Researcher: The target is a bacterial DUF4123 domain-containing protein.

Target sequence: MTYLISPAEPTALKIKLAPLVKQLQAQWQPIEIRPIDQLQRAYSLEWTILINQRRLEGLLERNGQSIVLDGQLSDCAQFALWLRALIDPQYQLFFYDQGYSADIELREGITATEIVHRFSRWQTSEFPVFQLPFSPPKDTRPPAMPPHGSQLPGVVAI

Starting minibinder: MDRLERYERIMERYAGLSPEGYELYLRFKALREEFFESGGNSEELSEELDVIYYDFLRVLRRNR

This is the structural model for those sequences.
């Protein structure tokens, strides 16, 4: 499953490649780390670790704002907490699933159990599959303009 | 199911919530067409599509 660690908006935060590599190598063994030198690539770093005897793959976005994780939820949550501890707490960070079923702020003191519980499919998320999420004080709805899907090949959604 | 198709369906569902989200949805569709027309093997275009989708998720979070 794919998860995203990111601030909600662009910030002064920049996760720098060399310090991240140093911290990854110090914490996770065995590890495979590959810098991505081609500037046209959206990612600048790729790594693979074993955590709880399972593979976890990570990507650093070139702008230093975001990390993409691919692995088991509990392992990705554990990794996310390790990363949160390295980043100045003044920068808000969120943990998102790729399927847009939930997100959660990585606040100081949050636990892996709390993250896993938030993303459990037995628990209702703030982003329900059946309804649009609203916050009335922050509601910025554009005029109702249905997205046009005429260029889709008519593939059945799962 | 194709991940890019899944992303587009999610974006289509929520694109009406904000002008920024709607613009990202339109950019995604145009770039996905380019990606398909190029043979569907461009790692650069595939990654750019992921980034647009992740930007869309961030817009959804900001507008809560």
């Amino acid at each position: 499953m794919t998860y995203l660690i990111s601030p909600a908006e662009p910030t002064a935060l920049k996760i720098k490649l060399a310090p991240l590599v140093k911290q990854l190598q110090a914490q996770w063994q065995p590890i495979e780390i590959r810098p991505i030198d081609q500037l046209q690539r959206a990612y600048s770093l790729e790594w693979t670790i074993l955590i709880n005897q399972r593979r976890l793959e990570g990507l650093l976005e070139r702008n230093g704002q975001s990390i993409v994780l691919d692995g088991q939820l509990s392992d990705c949550a554990q990794f996310a907490l390790w990363l949160r501890a390295l980043i100045d707490p003044q920068y808000q960070l969120f943990f998102y699933d790729q399927g847009y079923s939930a997100d959660i702020e990585l606040r100081e003191g949050i636990t892996a159990t709390e993250i896993v519980h938030r993303f459990s499919r037995w628990q209702t998320s703030e982003f329900p599959v059946f309804q649009l999420p609203f916050s009335p004080p922050k509601d910025t709805r554009p005029p109702a303009m249905p997205p046009h899907g005429s260029q889709l090949p008519g593939v059945v959604a799962i | 199911m194709d991940r890019l198709e899944r992303y587009e369906r999610i974006m289509e569902r929520y694109a009406g919530l904000s002008p920024e989200g709607y613009e990202l949805y339109l950019r995604f569709k145009a770039l996905r067409e380019e990606f398909f027309e190029s043979g569907g093997n461009s790692e650069e275009l595939s990654e750019e599509l992921d980034v647009i989708y992740y930007d869309f998720l961030r817009v959804l979070r900001r507008n809560r």

Modeller: Every structure and every verdict on binding here comes from computation, not from measurement.

Researcher: What happens with R58Q and R62F, both in the binder's third helix?

Modeller: They are predicted to diminish binding sharply. In the starting design, our reference, R58 hydrogen-bonds to the target's S6 and S66 and forms a salt bridge with its E61. R62 lies against target A8 and E9, hydrogen-bonding to the A8 backbone. The mutant has no reliable placement on the target. Losing the arginines' charge and reach is a plausible cause, though their shares can't be separated.

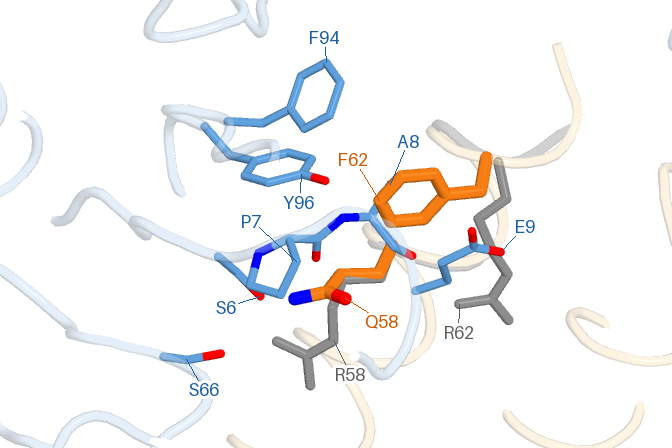
R58Q and R62F overlaid on the earlier pose near S6, A8, E9 and S66, with old side chains gray, new ones orange and target residues blue. Throughout, dashed lines are the polar contacts of just the one model drawn; only those that persist from model to model count as bonds in the text.

Researcher: And R6K in the first helix, with V51I in the third?

Modeller: This pair is predicted to boost binding greatly, and it becomes the reference. R6 hydrogen-bonds to target Q98, whereas lysine only grazes target G99. V51 scarcely reaches the target's A42 and E61, but isoleucine packs against both. The binder shifts, and its R58 now also rests on target A8. Isoleucine's extra carbon may fill a gap, but neither mutation appears alone.

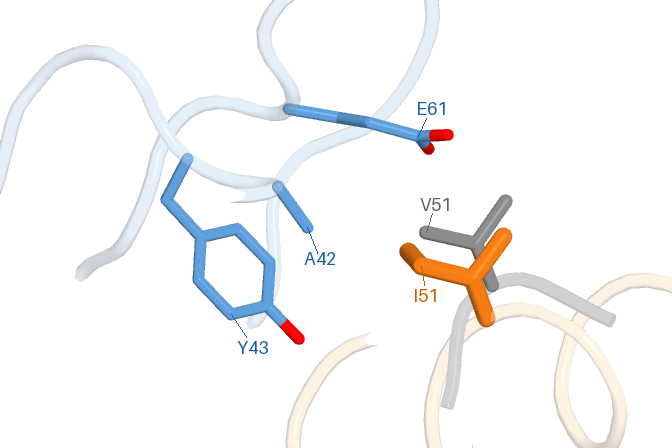
V51I beside target A42, Y43 and E61.

Researcher: Building on that, what about Y22M in the second helix, with R58Y?

Modeller: The prediction is greatly diminished binding, with no dependable pose. Binder Y22 normally lies on target P142 and P143 and hydrogen-bonds to the P143 backbone, which methionine's side chain cannot do. At 58, a rigid, neutral ring is probably a poor substitute for an arginine reaching the target's two serines.

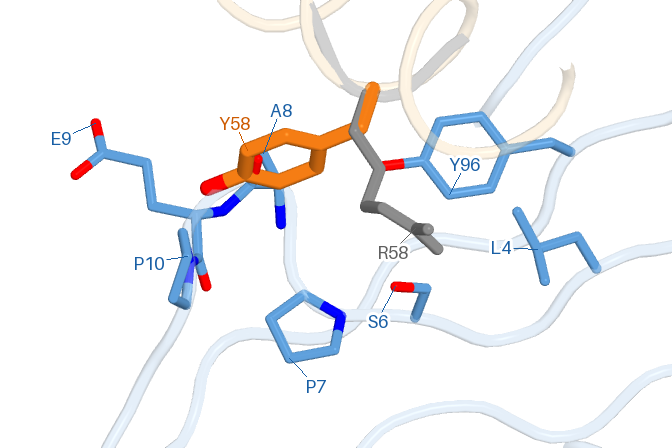
R58Y overlaid on the earlier pose near target S6, A8 and Y96.

Researcher: How does Y14Q in the first helix fare, with Y54F in the third?

Modeller: That mutant is predicted to diminish binding. Y14 packs against the target's Y100 and L132, and glutamine keeps no lasting contact. F54 sits on target L4 and V68 just as tyrosine does. The binder moves and its Y22 picks up target R141, but the lost ring at 14 looks the likelier cause.

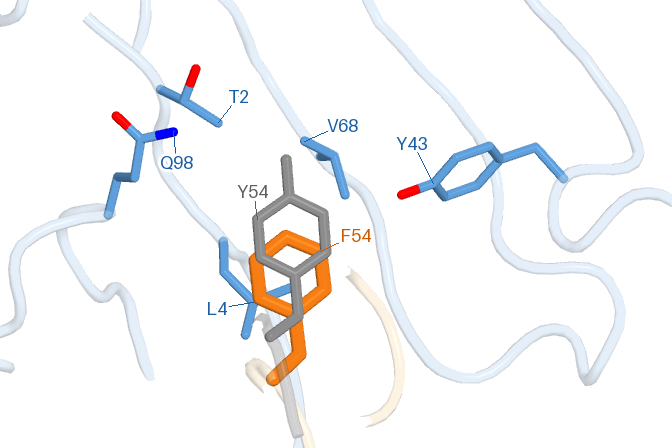
Y54F with target L4, V68 and Q98.

Researcher: Suppose we combine P19L, in the second helix, with R58A.

Modeller: They are predicted to diminish binding heavily, and no trustworthy pose emerges. Binder P19 has no stable contact to lose, although replacing a proline could affect the fold. Alanine at 58 cannot make the hydrogen bonds to target S6 and S66, so I suspect that mutation more.

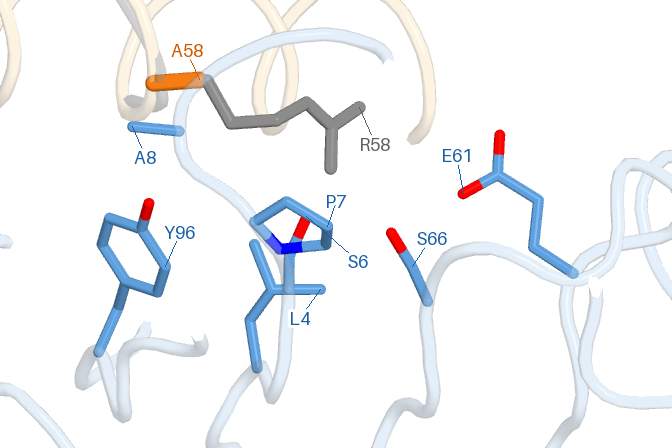
R58A overlaid on the earlier pose near target S6, A8 and S66.

Researcher: What does R3E do alone, near the start of the first helix?

Modeller: The charge reversal is predicted to diminish binding. R3 only brushes target Q98, and glutamate makes no persistent contact. The pose changes, and binder E44 even gains a hydrogen bond to target Q40. The contacts don't explain the decline.

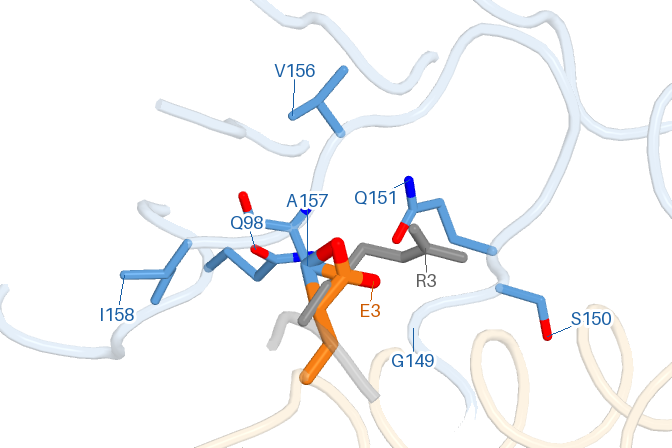
R3E near target Q98, Q151 and I158.

Researcher: Take I10L in the first helix and L57S in the third.

Modeller: Together they are predicted to diminish binding severely, leaving the pose uncertain. I10 rests on target G99, and L57 on the rings of target Y96 and Y100. Small, polar serine would leave those rings less covered, while leucine changes the branching at 10. Either could contribute.

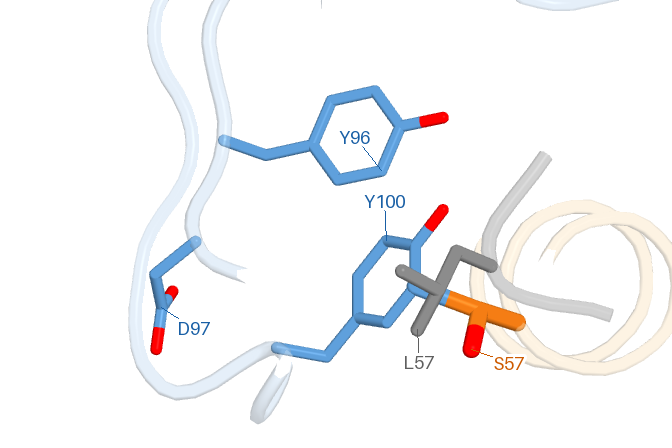
L57S with target Y96, D97 and Y100.

Researcher: What about E44I and Y54R, both on the third helix?

Modeller: Expect a large setback: they are predicted to diminish binding. Isoleucine packs on target Q40 as glutamate does. R54 keeps target L4 and hydrogen-bonds to target Y43, but loses V68. As the binder shifts, its Y14 leaves target Y100, and its R58 loses target S6 and A8. A charged side chain may sit poorly on the hydrophobic L4 and V68 patch.

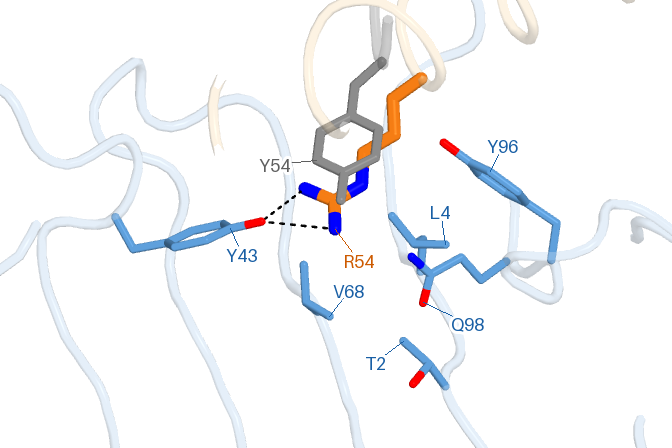
Y54R among target L4, Y43 and V68.

Researcher: And L17F in the first helix, paired with E44A?

Modeller: Here too, the mutations are predicted to diminish binding. L17 has no regular partner, while phenylalanine reaches the target's F130 and L132. Alanine still touches target Q40. However, the binder repositions and its R58 comes off target A8. A new hydrophobic contact does not guarantee a better interface overall.

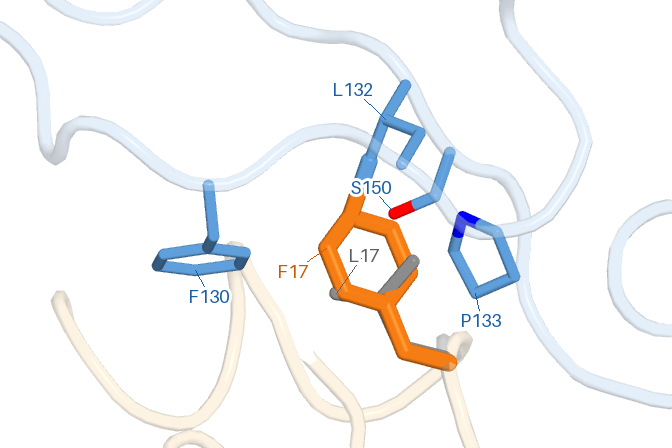
L17F near target F130 and L132, with the old binder overlaid on the new pose.

Researcher: What if I10F accompanies Y54F?

Modeller: That combination is predicted to diminish binding substantially. I10 packs on target G99, but phenylalanine only skims G99 and Y100. F54 retains target L4 and V68. In the altered pose, binder R61 gains packing on target D103, while binder Y14 loses target Y100 and binder R58 loses target S6 and A8. The ring at 10 may be too bulky, though it isn't isolated here.

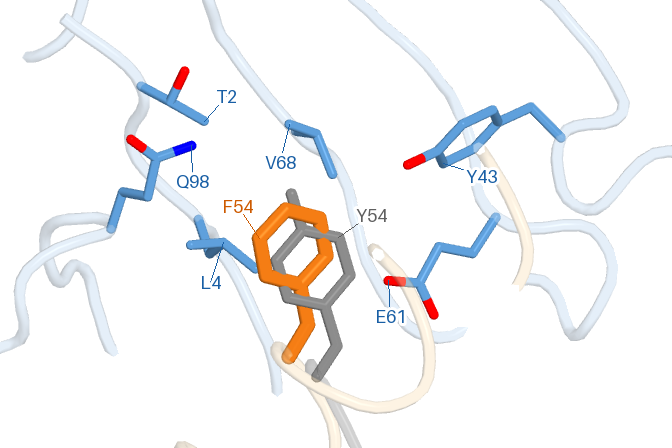
Y54F beside target L4, Y43 and V68.

Researcher: How about E12S in the first helix, with Y22Q?

Modeller: They are predicted to diminish binding. Position 12 has no consistent contact as either residue. Glutamine at 22 gives up tyrosine's packing on target P142 and P143 and its backbone hydrogen bond, and the binder shifts. Aromatic rings stack well on prolines, so that loss is the more evident explanation.

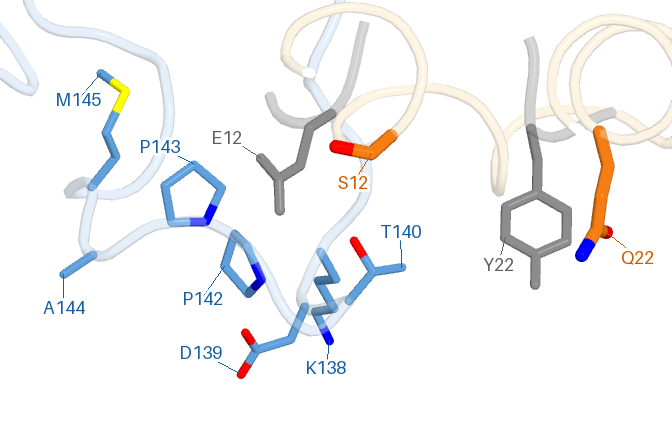
Y22Q and E12S, with target P142, P143 and M145.

Researcher: What does R13H do by itself, in the first helix?

Modeller: It is predicted to diminish binding by a wide margin, although neither side chain holds a steady target contact. The pose moves: binder R61 gains target Y100, binder Y14 loses it, and binder R58 loses target S6 and A8. The effect seems indirect, and the contacts don't show what triggers it.

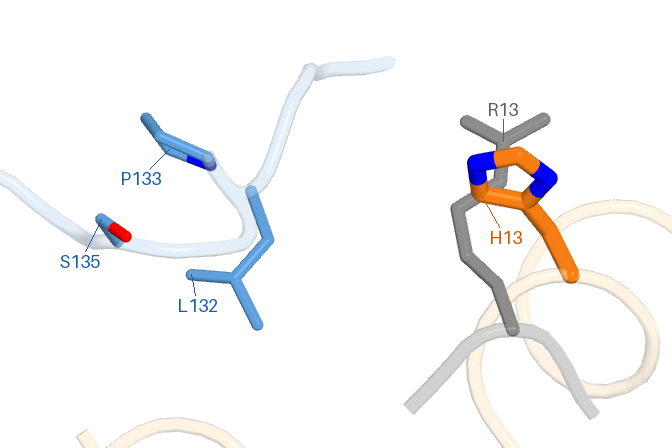
R13H near target L132, P133 and S135.

Researcher: And R58S with N63S, toward the binder's C-terminus?

Modeller: Strongly diminished binding is predicted, without a credible pose. N63 has no lasting target contact. Serine at 58 can hydrogen-bond but is probably too short to reach target S6 and S66. Glutamine, tyrosine, alanine and serine at 58 all come with the same result. Each has a companion mutation, but the pattern points to the arginine.

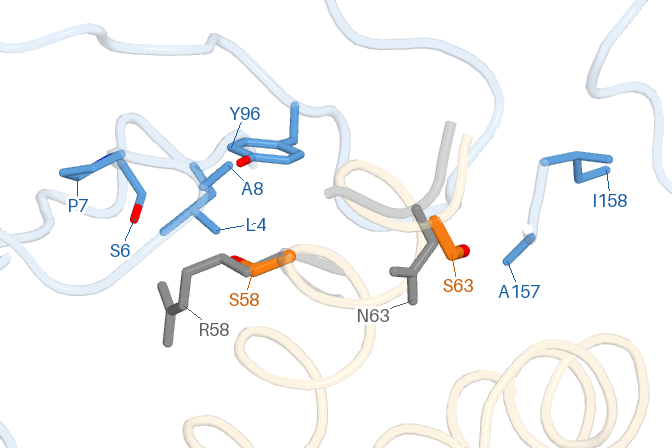
R58S and N63S overlaid on the earlier pose, with target S6, A8 and Y96.

Researcher: What comes of Y7F, in the first helix?

Modeller: It is predicted to boost binding, so it joins R6K and V51I in the reference. Y7 both packs on and hydrogen-bonds to target Q98, and phenylalanine keeps only the packing. The binder adjusts, and its Y54 now hydrogen-bonds to Q98. Removing one hydroxyl may free that glutamine for a better-placed partner.

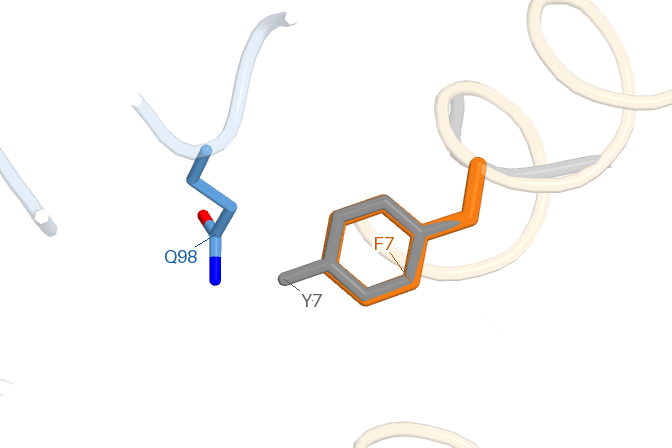
Y7F beside target Q98, with the old binder overlaid on the new pose.

Researcher: From there, what about I10Y?

Modeller: This mutation is predicted to diminish binding. Isoleucine sits against target G99, whereas tyrosine makes only glancing contact with G99 and Y100, and the pose shifts. As with phenylalanine, the larger ring packs less well. A snug approach to glycine seems to depend on shape more than size.

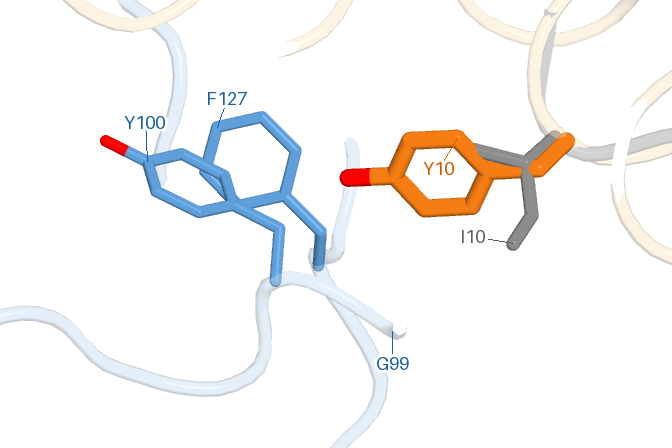
I10Y near target G99, Y100 and F127, with the old binder overlaid on the new pose.

Researcher: Consider E37Q in the second helix, with L57R.

Modeller: The pair is predicted to diminish binding markedly, and the binder finds no convincing position. E37 has no stable target contact, while L57 packs against target Y100. Both arginine and serine at 57 accompany an uncertain pose, which suggests a need for a hydrophobic side chain, though neither appears alone.

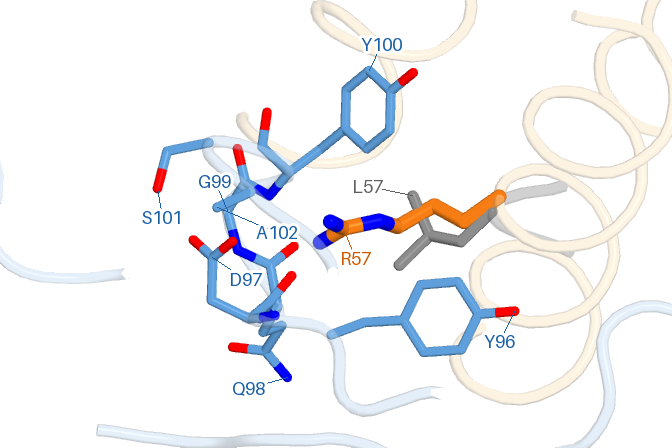
L57R overlaid on the earlier pose near target Y96, Q98 and Y100.

Researcher: What about E43I and E44V, at the start of the third helix?

Modeller: They are predicted to boost binding, and both enter the reference. Isoleucine gives up E43's salt bridge to target R41 but keeps the packing, and valine rests on target Q40 as E44 does. The pose shifts slightly or enough to matter; the contacts alone don't settle why it gains. Binder E47 still pairs with R41, so a second acid may be dispensable. I can't credit either mutation separately, particularly as isoleucine and alanine at 44 appear in mutants that fare worse.

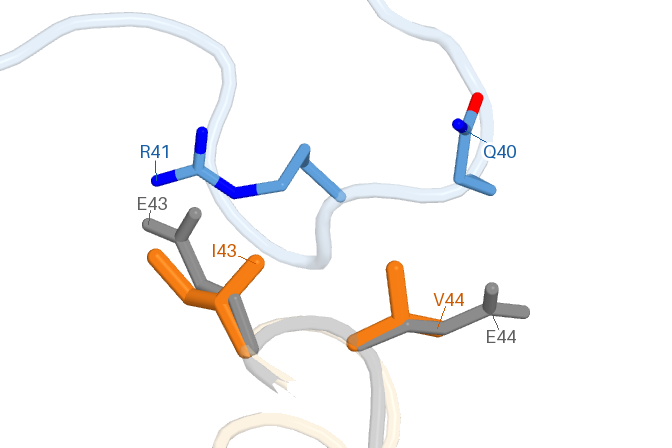
E43I and E44V beside target R41 and Q40, with the old binder overlaid on the new pose.

Researcher: Which design is best overall?

Modeller: The one carrying R6K, Y7F, E43I, E44V and V51I. It has a confidently modelled interface and is predicted to bind far better than the start.

Its sequence: MDRLEKFERIMERYAGLSPEGYELYLRFKALREEFFESGGNSIVLSEELDIIYYDFLRVLRRNR

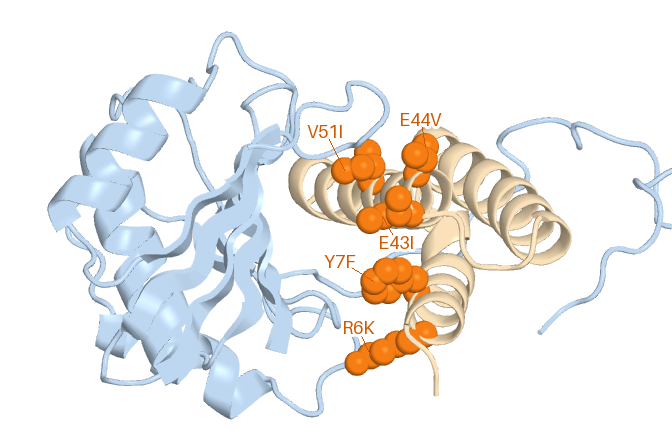
The final complex, with the target pale blue, the binder pale orange and side chains that differ from the start as orange spheres.

Researcher: So what does this target want from a binder?

Modeller: The predictions favor a third helix that combines hydrophobic packing with long polar side chains. Binder R58 is the best-supported anchor, hydrogen-bonding to target S6 and S66. Binder I51 packs on target A42, Y43 and E61. Binder Y54 covers target L4 and V68 and hydrogen-bonds to Q98, while binder L57 and L60 lie on target Y100. Branched hydrophobic residues at 43 and 44 suit the target's R41 and Q40 as a pair.

The model also retains salt bridges from binder E47 to target R41, and from binder R61 and R64 to target D103, though no mutant tests them. Binder R62 hydrogen-bonds to the target's A8 backbone.

On the first helix, the predictions favor phenylalanine at 7 against target Q98, isoleucine at 10 against G99, and tyrosine at 14 against Y100 and F127. They argue against replacing R58, putting a ring at 10, making 57 polar or charging 54. They also favor keeping binder R3, R13 and Y22, so a residue's absence from the final interface does not make it free to change.